# Shaping a minibinder for a DUF4123 domain

The surface this binder covers runs from the target's N-terminal strand, across the helix that follows, to a second strand and the loop and helices beside it. The target is a DUF4123 domain-containing protein from Duganella sp. Leaf126, and the minibinder has 72 residues.

Target sequence: MMSVITTQESQTTLARRLAAWCVVEADQQRFNFRFPDTRRLPCIYAALTEQQRQQMTGPAAEWSYIARDGTWEHLSLIPGITSIHNDVPKLTAQQFAALVADSEGDEIASMLHYRGVMTTEDPYLHHLIISEALKVSRSSSLNAQDKLDWCESCILERQLLSTPKIISKFSSWKKARLTNN

Starting binder: DFWEEEMLKELTLVSESPAGGAGETRRIYILPGDDPDDFVEVLEPFPQDPLTEEEEEAFREKLRRRRERRQR

The predicted pose of the binder on its target:
């Protein structure tokens, strides 16, 4: 997976610009901001304000990346020249929550991989199944273990069910768990 | 400067050419991503400033291991 960046900036200047975004602050804690991971990059860029996007990409003319489905995609760049900031960027609680929520599907995929239920055949299909499962169950506020078990049950269908079928499956799945408790 | 040094190790300049306008240069870089088979937190906890020597070396080693995995 990779990004391709087209810009007028020298390598030293581009490195400094991107380095200014490698650490961000949220909730008075600091984090390494993993924007080189192209699975995360679209959500990262979408969560940033227009000013933050412009600070990150500067005068770049193009930022292309390999998306989860293996195709090339582009960030919607905001043209302009901005100085490279010296302070650690601060994310709002809303920005932080969006990024944490985006990473949850990949955390679950990793755990299901260790359970041995993930095949190596189609990681994009697995991503879609988990994403839809999490969306359907979001209002039920499942704990972490129940959430993992629910996503596993959806993965074991080996196909992406329609939304009505996932909703129906979830209702049945919840009933079965209450009966077994 | 820590992150600047590490980012310089990540970027690869693959093309440098005059732009259509005078005095402009068009440069194309590759920024490698992570291994799609590895889980990667988008917000990885990072120590507060200033870093101790131990914290800095631990994070340099973590980044070194990530680069090595990309080269397999």
């Amino acid at each position: 997976m990779m990004s391709v960046i087209t810009t007028q900036e020298s390598q030293t200047t581009l490195a400094r610009r991107l380095a200014a975004w490698c650490v961000v602050e949220a909730d008075q804690q600091r984090f390494n901001f993993r924007f080189p991971d192209t699975r995360r990059l679209p959500c990262i860029y979408a969560a940033l304000t227009e000013q933050q996007r412009q600070q990150m990409t500067g005068p770049a003319a193009e930022w292309s990346y390999i998306a989860r489905d293996g195709t090339w995609e582009h960030l919607s760049l905001i043209p302009g020249i901005t100085s490279i900031h010296n302070d650690v960027p601060k994310l709002t609680a809303q920005q932080f929550a969006a990024l944490v929520a985006d990473s949850e599907g990949d955390e679950i995929a990793s755990m299901l991989h260790y359970r041995g239920v993930m095949t190596t055949e189609d990681p994009y299909l697995h991503h879609l199944i988990i994403s839809e499962a999490l969306k359907v169950s979001r209002s039920s506020s499942l704990n972490a273990q129940d959430k993992l078990d629910w996503c596993e049950s959806c993965i074991l269908e080996r196909q992406l069910l329609s939304t009505p079928k996932i909703i129906s499956k979830f209702s049945s799945w919840k009933k079965a768990r209450l009966t077994n408790n | 400067d820590f992150w600047e040094e590490e980012m310089l190790k990540e970027l690869t300049l693959v093309s440098e050419s005059p732009a259509g306008g005078a005095g402009e240069t068009r440069r194309i870089y590759i920024l490698p991503g992570d291994d799609p088979d590895d889980f990667v937190e988008v917000l990885e906890p990072f120590p507060q400033d200033p870093l101790t020597e131990e914290e800095e070396e631990a994070f340099r080693e973590k980044l070194r291991r990530r680069r090595e995995r990309r080269q397999r």

All structures and changes in binding described here are computed, not measured. Each variant is made from, and compared with, the best design so far, called the template. Residues belong to the binder unless marked as the target's.

## Y to F at position 29, D to F at position 38, P to G at position 45

Y29 pairs with target I5, lies against target T7, Q11 and L14, and hydrogen-bonds to the backbone of target E9 and Q11. D38 bonds through backbone to target R39, and P45 touches target F31.

These mutations make predicted binding about the same. F29 keeps the pairing and packing without the extra hydrogen bonds, while F38 and G45 make no lasting contact. The hydroxyl at position 29 appears dispensable.

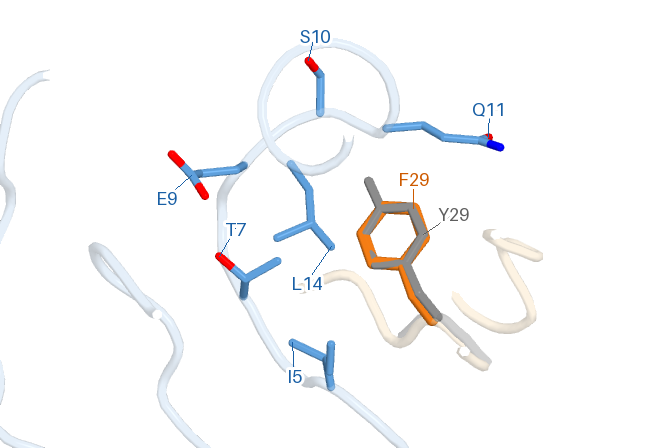
Y to F at position 29 near target I5, T7, Q11 and L14, with the old side chain gray, the new one orange and target residues blue. Here and below, any dashes link polar atoms that lie close in one sampled model; the discussion ignores those that don't recur across predictions.

## L to Q at position 8, D to S at position 34, F to T at position 59

L8 rests on target Q11 and A15, and F59 on target N32. D34 forms a salt bridge with target R34 but sits near the like charge of target D37.

In the model, the change seems to do little. Q8 hydrogen-bonds to target Q11 and T12, S34 bonds to target D37, and T59 loses contact. The new polar contacts may offset the losses.

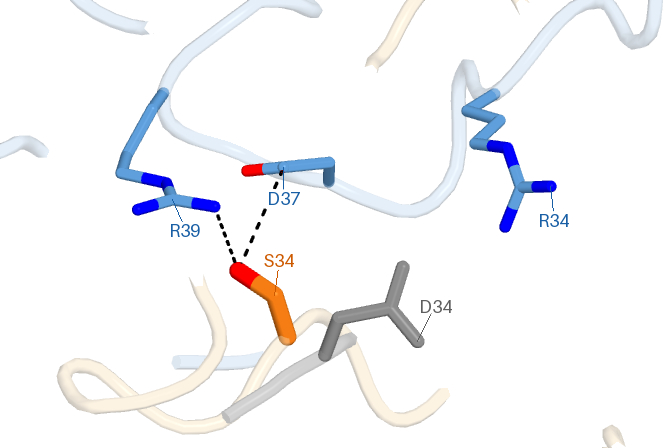
D to S at position 34, with target R34, D37 and R39.

## E to D at position 24, Q to E at position 48

E24 grazes target Q8, and Q48 leans on target R30.

For this mutant, predicted binding is preserved. D24 has no steady partner, and E48 only brushes target R30. An acid placed near an arginine does not necessarily form a salt bridge.

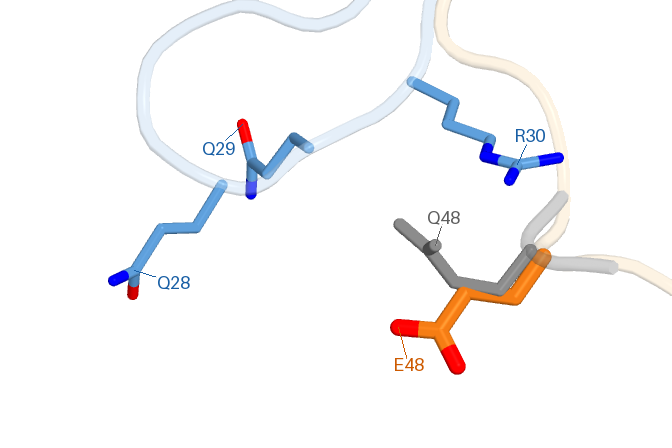
Q to E at position 48, with target Q28, Q29 and R30.

## M to L at position 7, L to E at position 31

M7 meets target A15, L18 and F35. L31 pairs with target S3 and nestles against target I5 and P36.

The short version: predicted binding is far worse. No reliable bound arrangement emerges, so there are no new contacts to read. A charge among the nonpolar neighbors of position 31 is a plausible cause, though the mutations are not separated.

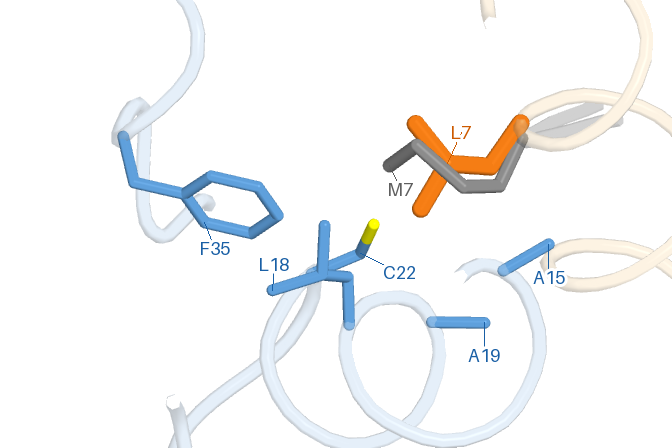
M to L at position 7, with target A15, L18 and F35.

## L to M at position 11, I to F at position 30, E to Y at position 44

L11 bonds through backbone to target Q11 and covers target L14, A15 and L18. I30 touches target M2. E44 pairs with target N32 and forms a salt bridge with target R34.

These mutations within the binding region are predicted to disfavor binding. F30 adds target V4, but M11 loses target L18 and Y44 gives up both its interactions. L31 also leaves target I5 and P36, so weakened nonpolar packing may be responsible.

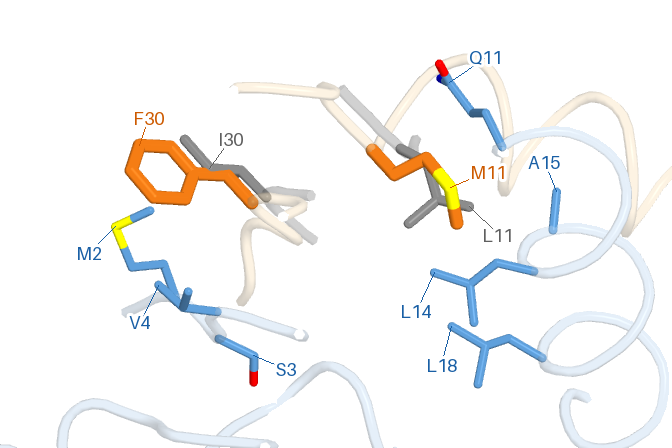
L to M at position 11 and I to F at position 30, with target M2, V4, L14 and L18.

## E to D at position 41, E to M at position 44

E41 skims target R34 and R40, while E44 holds target N32 and R34.

The expectation is that this pair leaves binding essentially unchanged. D41 stays marginal and M44 has no stable contact. Losing the interactions of E44 therefore seems insufficient to explain the previous variant.

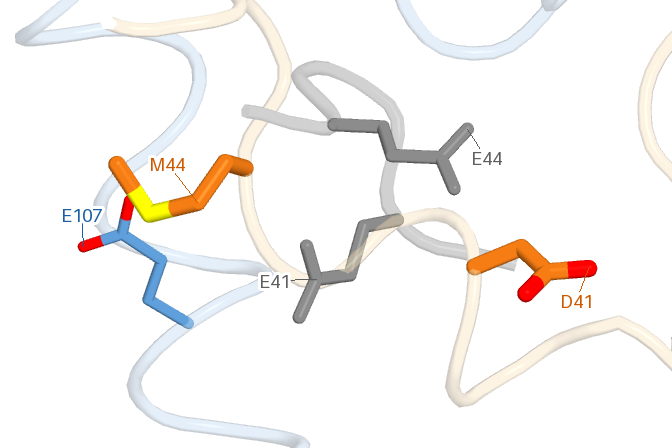
E to M at position 44 and E to D at position 41 near target E107, with the old binder laid onto the new pose.

## L to I at position 8, D to E at position 34, E to D at position 41

L8 contacts target Q11 and A15, D34 bridges to target R34, and E41 lies at the edge of the interface.

These conservative mutations make no real difference to modelled binding. I8 still meets target Q11 and A15, E34 keeps the salt bridge, and D41 remains peripheral. Similar chemistry probably does a similar job.

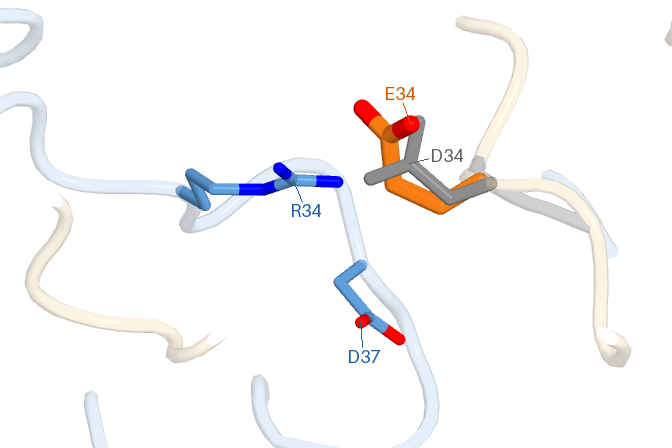
D to E at position 34, with target R34 and D37.

## F to P at position 39, V to P at position 42

F39 lies on target D106, E107 and S110. V42 pairs with the backbone of target R34 and contacts target R40, I44 and L99.

The double proline change seems to help predicted binding, and this variant becomes the template. The prolines themselves hardly reach the target, but V40 gains target D106, L43 gains target V100, and E41 forms a salt bridge with target R34. Proline restricts the backbone and may favor a useful loop shape, although contacts alone do not explain the gain.

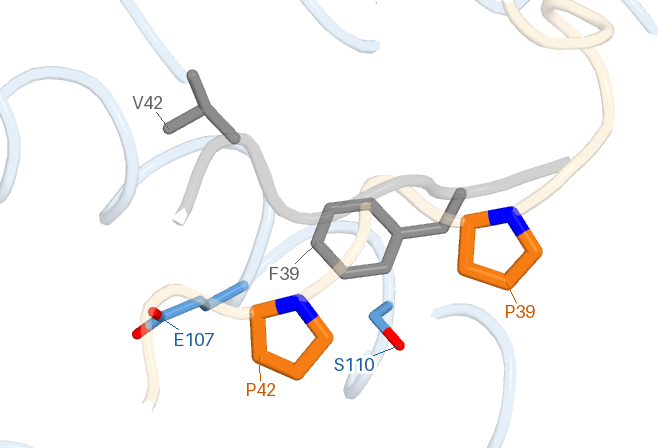
V to P at position 42 and F to P at position 39 near target E107 and S110, with the old binder laid onto the new pose.

## R to D at position 26, E to Q at position 41

R26 rests against target T6, and E41 now bridges to target R34.

In this mutant, computed binding is diminished. Both new residues make only glancing contact, and L43 loses target V100. Lost packing, the lost salt bridge or both could contribute.

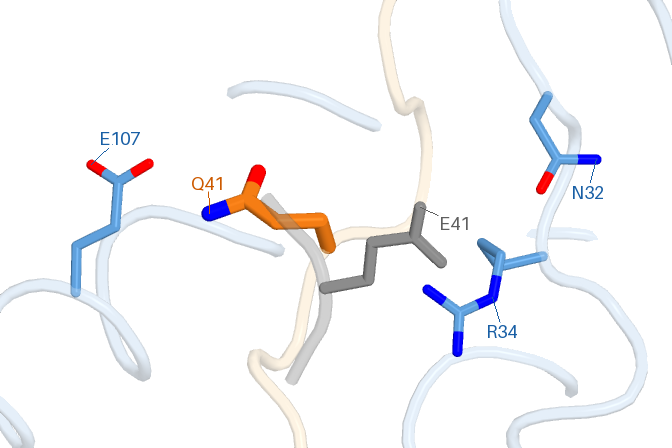
E to Q at position 41, with target N32, R34 and E107.

## D to E at position 38, V to P at position 40

D38 bonds through backbone to target R39, and V40 touches target R39, R40 and D106.

In short, the prediction is little change. E38 and P40 retain these contacts, suggesting that the loop accommodates another proline without benefiting from it.

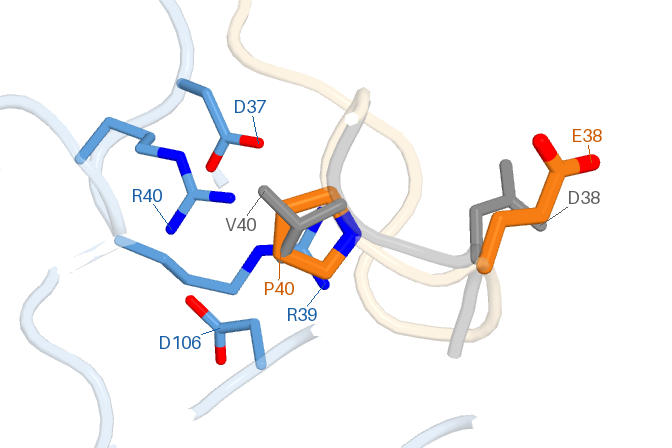
V to P at position 40 and D to E at position 38, with target R39, R40 and D106.

## R to K at position 27, L to K at position 31, D to G at position 38

R27 pairs with target T7 and contacts target Q8, E9 and S10. L31 pairs with target S3 and meets target I5, F35 and P36. D38 bonds to target R39.

These mutations strongly disfavor binding in the model. G38 keeps its bond, but K31 disengages, K27 moves to target V4, and R26 takes over the pairing with target T7. Y29 loses its pairing too. The strand appears to slip out of register, perhaps because lysine suits the nonpolar site at position 31 poorly.

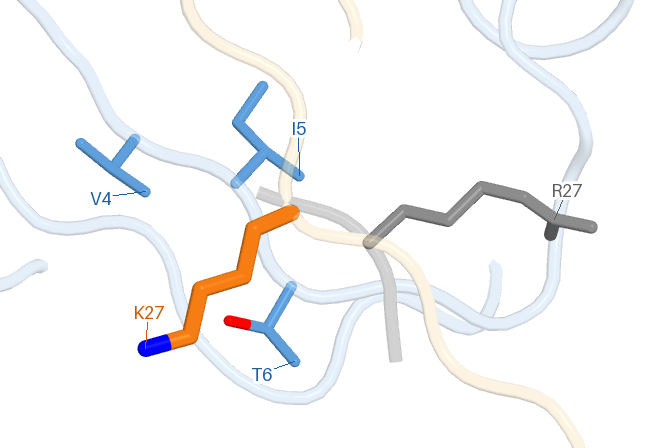
R to K at position 27 near target V4, I5 and T6, with the old binder laid onto the new pose.

## M to I at position 7, G to D at position 23

M7 contacts target A15, L18 and F35, whereas G23 has no steady partner.

The forecast is that binding stays much as it is. I7 exchanges target F35 for target A19 and C22, and D23 remains free. This tolerance adds to the suspicion that position 31 drove the loss in the variant carrying L7 and E31.

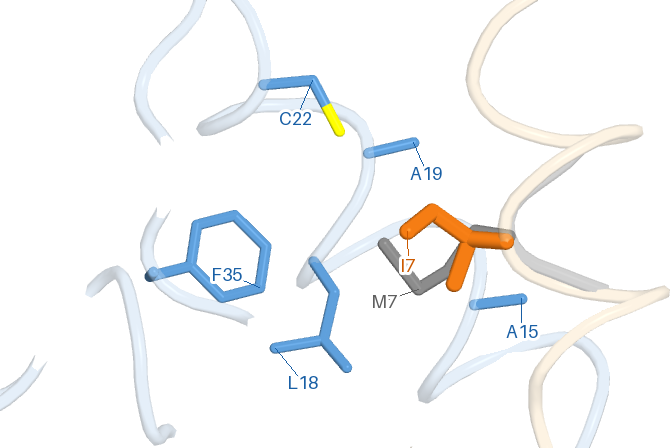
M to I at position 7, with target A15, L18, A19, C22 and F35.

## Y to N at position 29, P to D at position 36

Y29 pairs with target I5 and lies against target T7, Q11 and L14. P36 touches target M1 and bonds through backbone to target R39.

These mutations make predicted binding much weaker, and the binder finds no dependable placement. Since phenylalanine is tolerated at position 29, losing the ring is a likely cause. An acid replacing the rigid P36 may also matter.

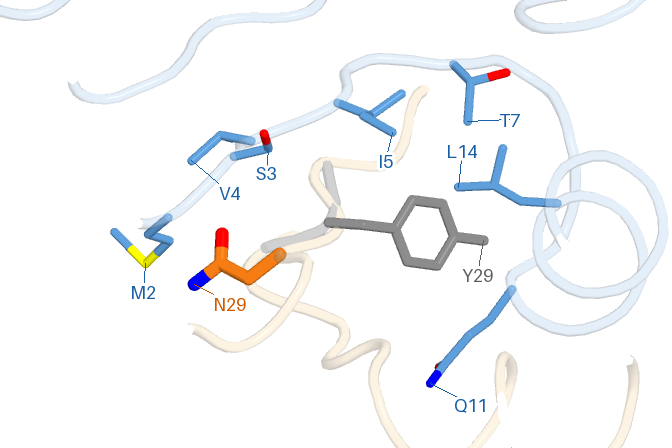
Y to N at position 29, with target I5, T7, Q11 and L14.

## E to S at position 41, L to F at position 43, F to V at position 46

E41 bridges to target R34. L43 sits among target F31, F96, L99 and V100. F46 pairs with target R30 and touches target V23, F31 and N32.

The change seems to help computed binding, and the template now carries these mutations along with P39 and P42. F43 keeps the leucine's partners and adds target V24, F33 and L91. S41 bonds through backbone to target R34, and V46 preserves the pairing. Fuller occupation of the hydrophobic pocket is an attractive explanation, but no variant isolates it.

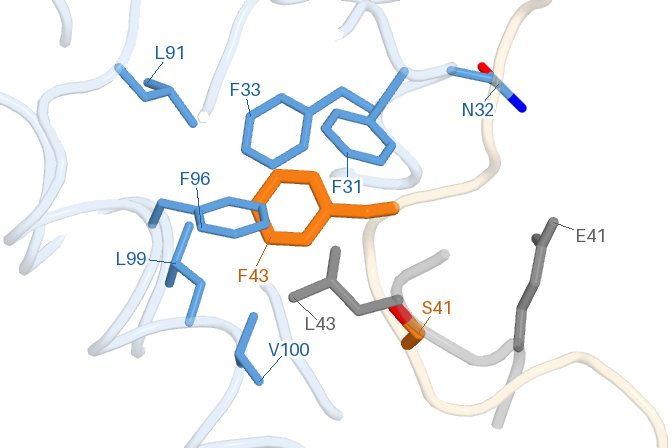
L to F at position 43 and E to S at position 41, with target F31, F33, L91, F96, L99 and V100.

## L to P at position 11, D to L at position 35, F to Y at position 43

L11 covers target L14, A15 and L18, D35 grazes target R39, and F43 occupies the pocket.

For this mutant, predicted binding is greatly diminished. Y43 retains only target F96 and L99, P11 loses target L18, and L35 hardly makes contact. W3 and E4 also lose partners. A hydroxyl may be costly to bury in the pocket, and proline may disturb the neighboring helix's fit.

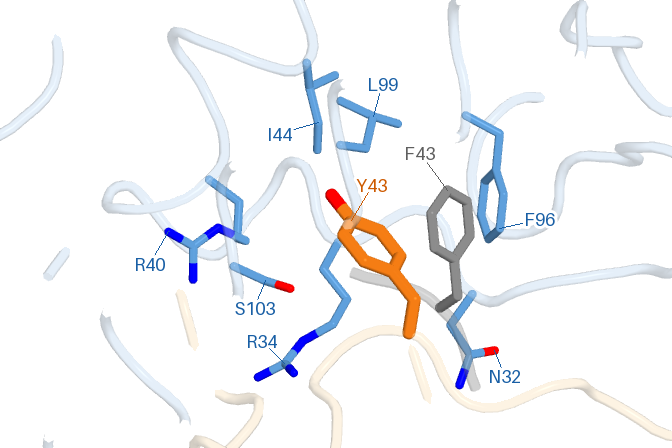
F to Y at position 43, with target R40, I44, F96 and L99.

## E to F at position 24, I to L at position 28, L to F at position 31

E24 brushes target Q8, I28 touches target T6, and L31 pairs with target S3 beside target I5 and P36.

The short version: binding is expected to be far worse. The binder shifts, with F31 pairing to target M1, L28 moving to target M2, and F24 settling on target T6, T7, Q8 and A61. W3 and E4 lose contacts. The ring at position 31 may be too bulky for the original register, or F24 may draw the strand along.

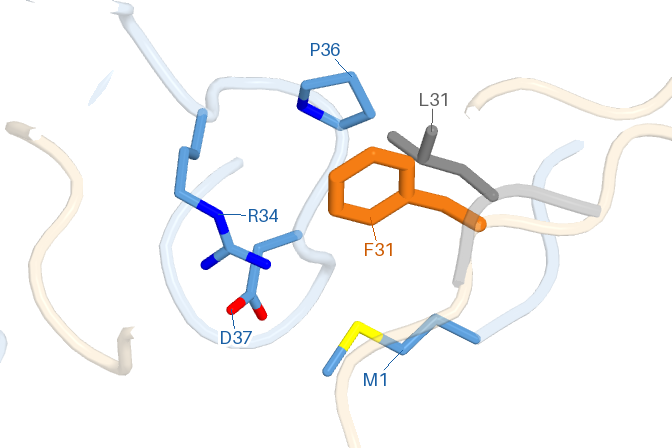
L to F at position 31 near target M1, R34, P36 and D37, with the old binder laid onto the new pose.

## E to T at position 24, D to Y at position 38, E to K at position 44

E24 skims target Q8. In this template D38 forms a salt bridge with target R34, while E44 touches that arginine and bonds to target N32.

These mutations are predicted to disfavor binding. T24 stays peripheral, Y38 merely rests on target R34, and K44 keeps only its backbone pairing. D34 also loses contacts with target D37, T38 and R39. Removing two acids and adding a lysine near target R34 probably spoils the local charge balance.

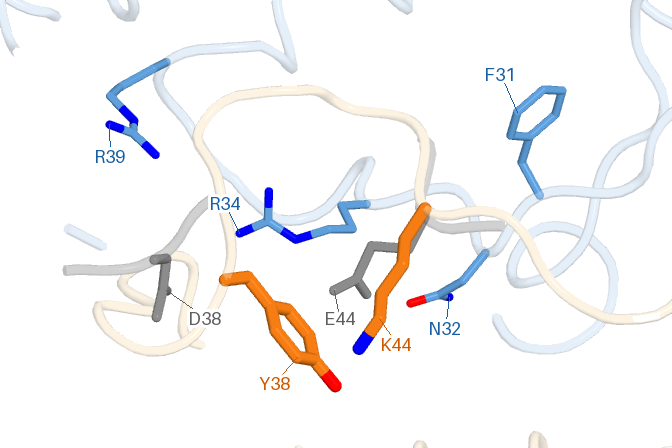
E to K at position 44 and D to Y at position 38, with target F31, N32, R34 and R39.

## The resulting design

The best design carries F to P at position 39, E to S at position 41, V to P at position 42, L to F at position 43 and F to V at position 46. It is predicted to bind far better than the starting binder, with a confidently modelled interface.

Final sequence: DFWEEEMLKELTLVSESPAGGAGETRRIYILPGDDPDDPVSPFEPVPQDPLTEEEEEAFREKLRRRRERRQR

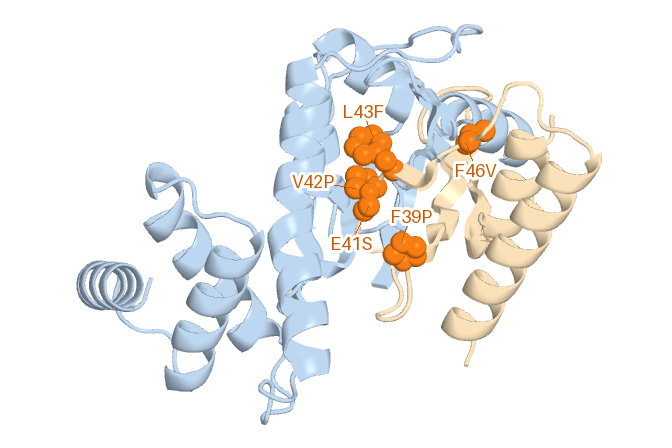
The final complex, with the target pale blue, the binder pale orange and side chains that differ from the start as orange spheres.

## What this target wants

The predictions favor a binder that pairs with two target strands. Along the target's N-terminal strand, R27, Y29 and L31 hold the register. Position 29 appears to need an aromatic ring and position 31 a leucine-sized nonpolar group. Every variant with a charge or ring at position 31 fares far worse, though always alongside other mutations.

At the second strand, E44 and V46 supply backbone pairing, and the models favor phenylalanine at position 43, in the pocket lined by target F31, F33, F96 and L99. The loop leading there does well with prolines at positions 39 and 42 and with D34 and D38 facing target R39 and R34. Against the target helix, W3, M7 and L11 provide nonpolar cover, and isoleucine is acceptable at position 7.

Positions 8, 23, 48 and 59 appear forgiving. The predictions argue against burying polar groups at positions 31 and 43, shrinking position 29, replacing L11, and turning the acidic surface beside target R34 positive.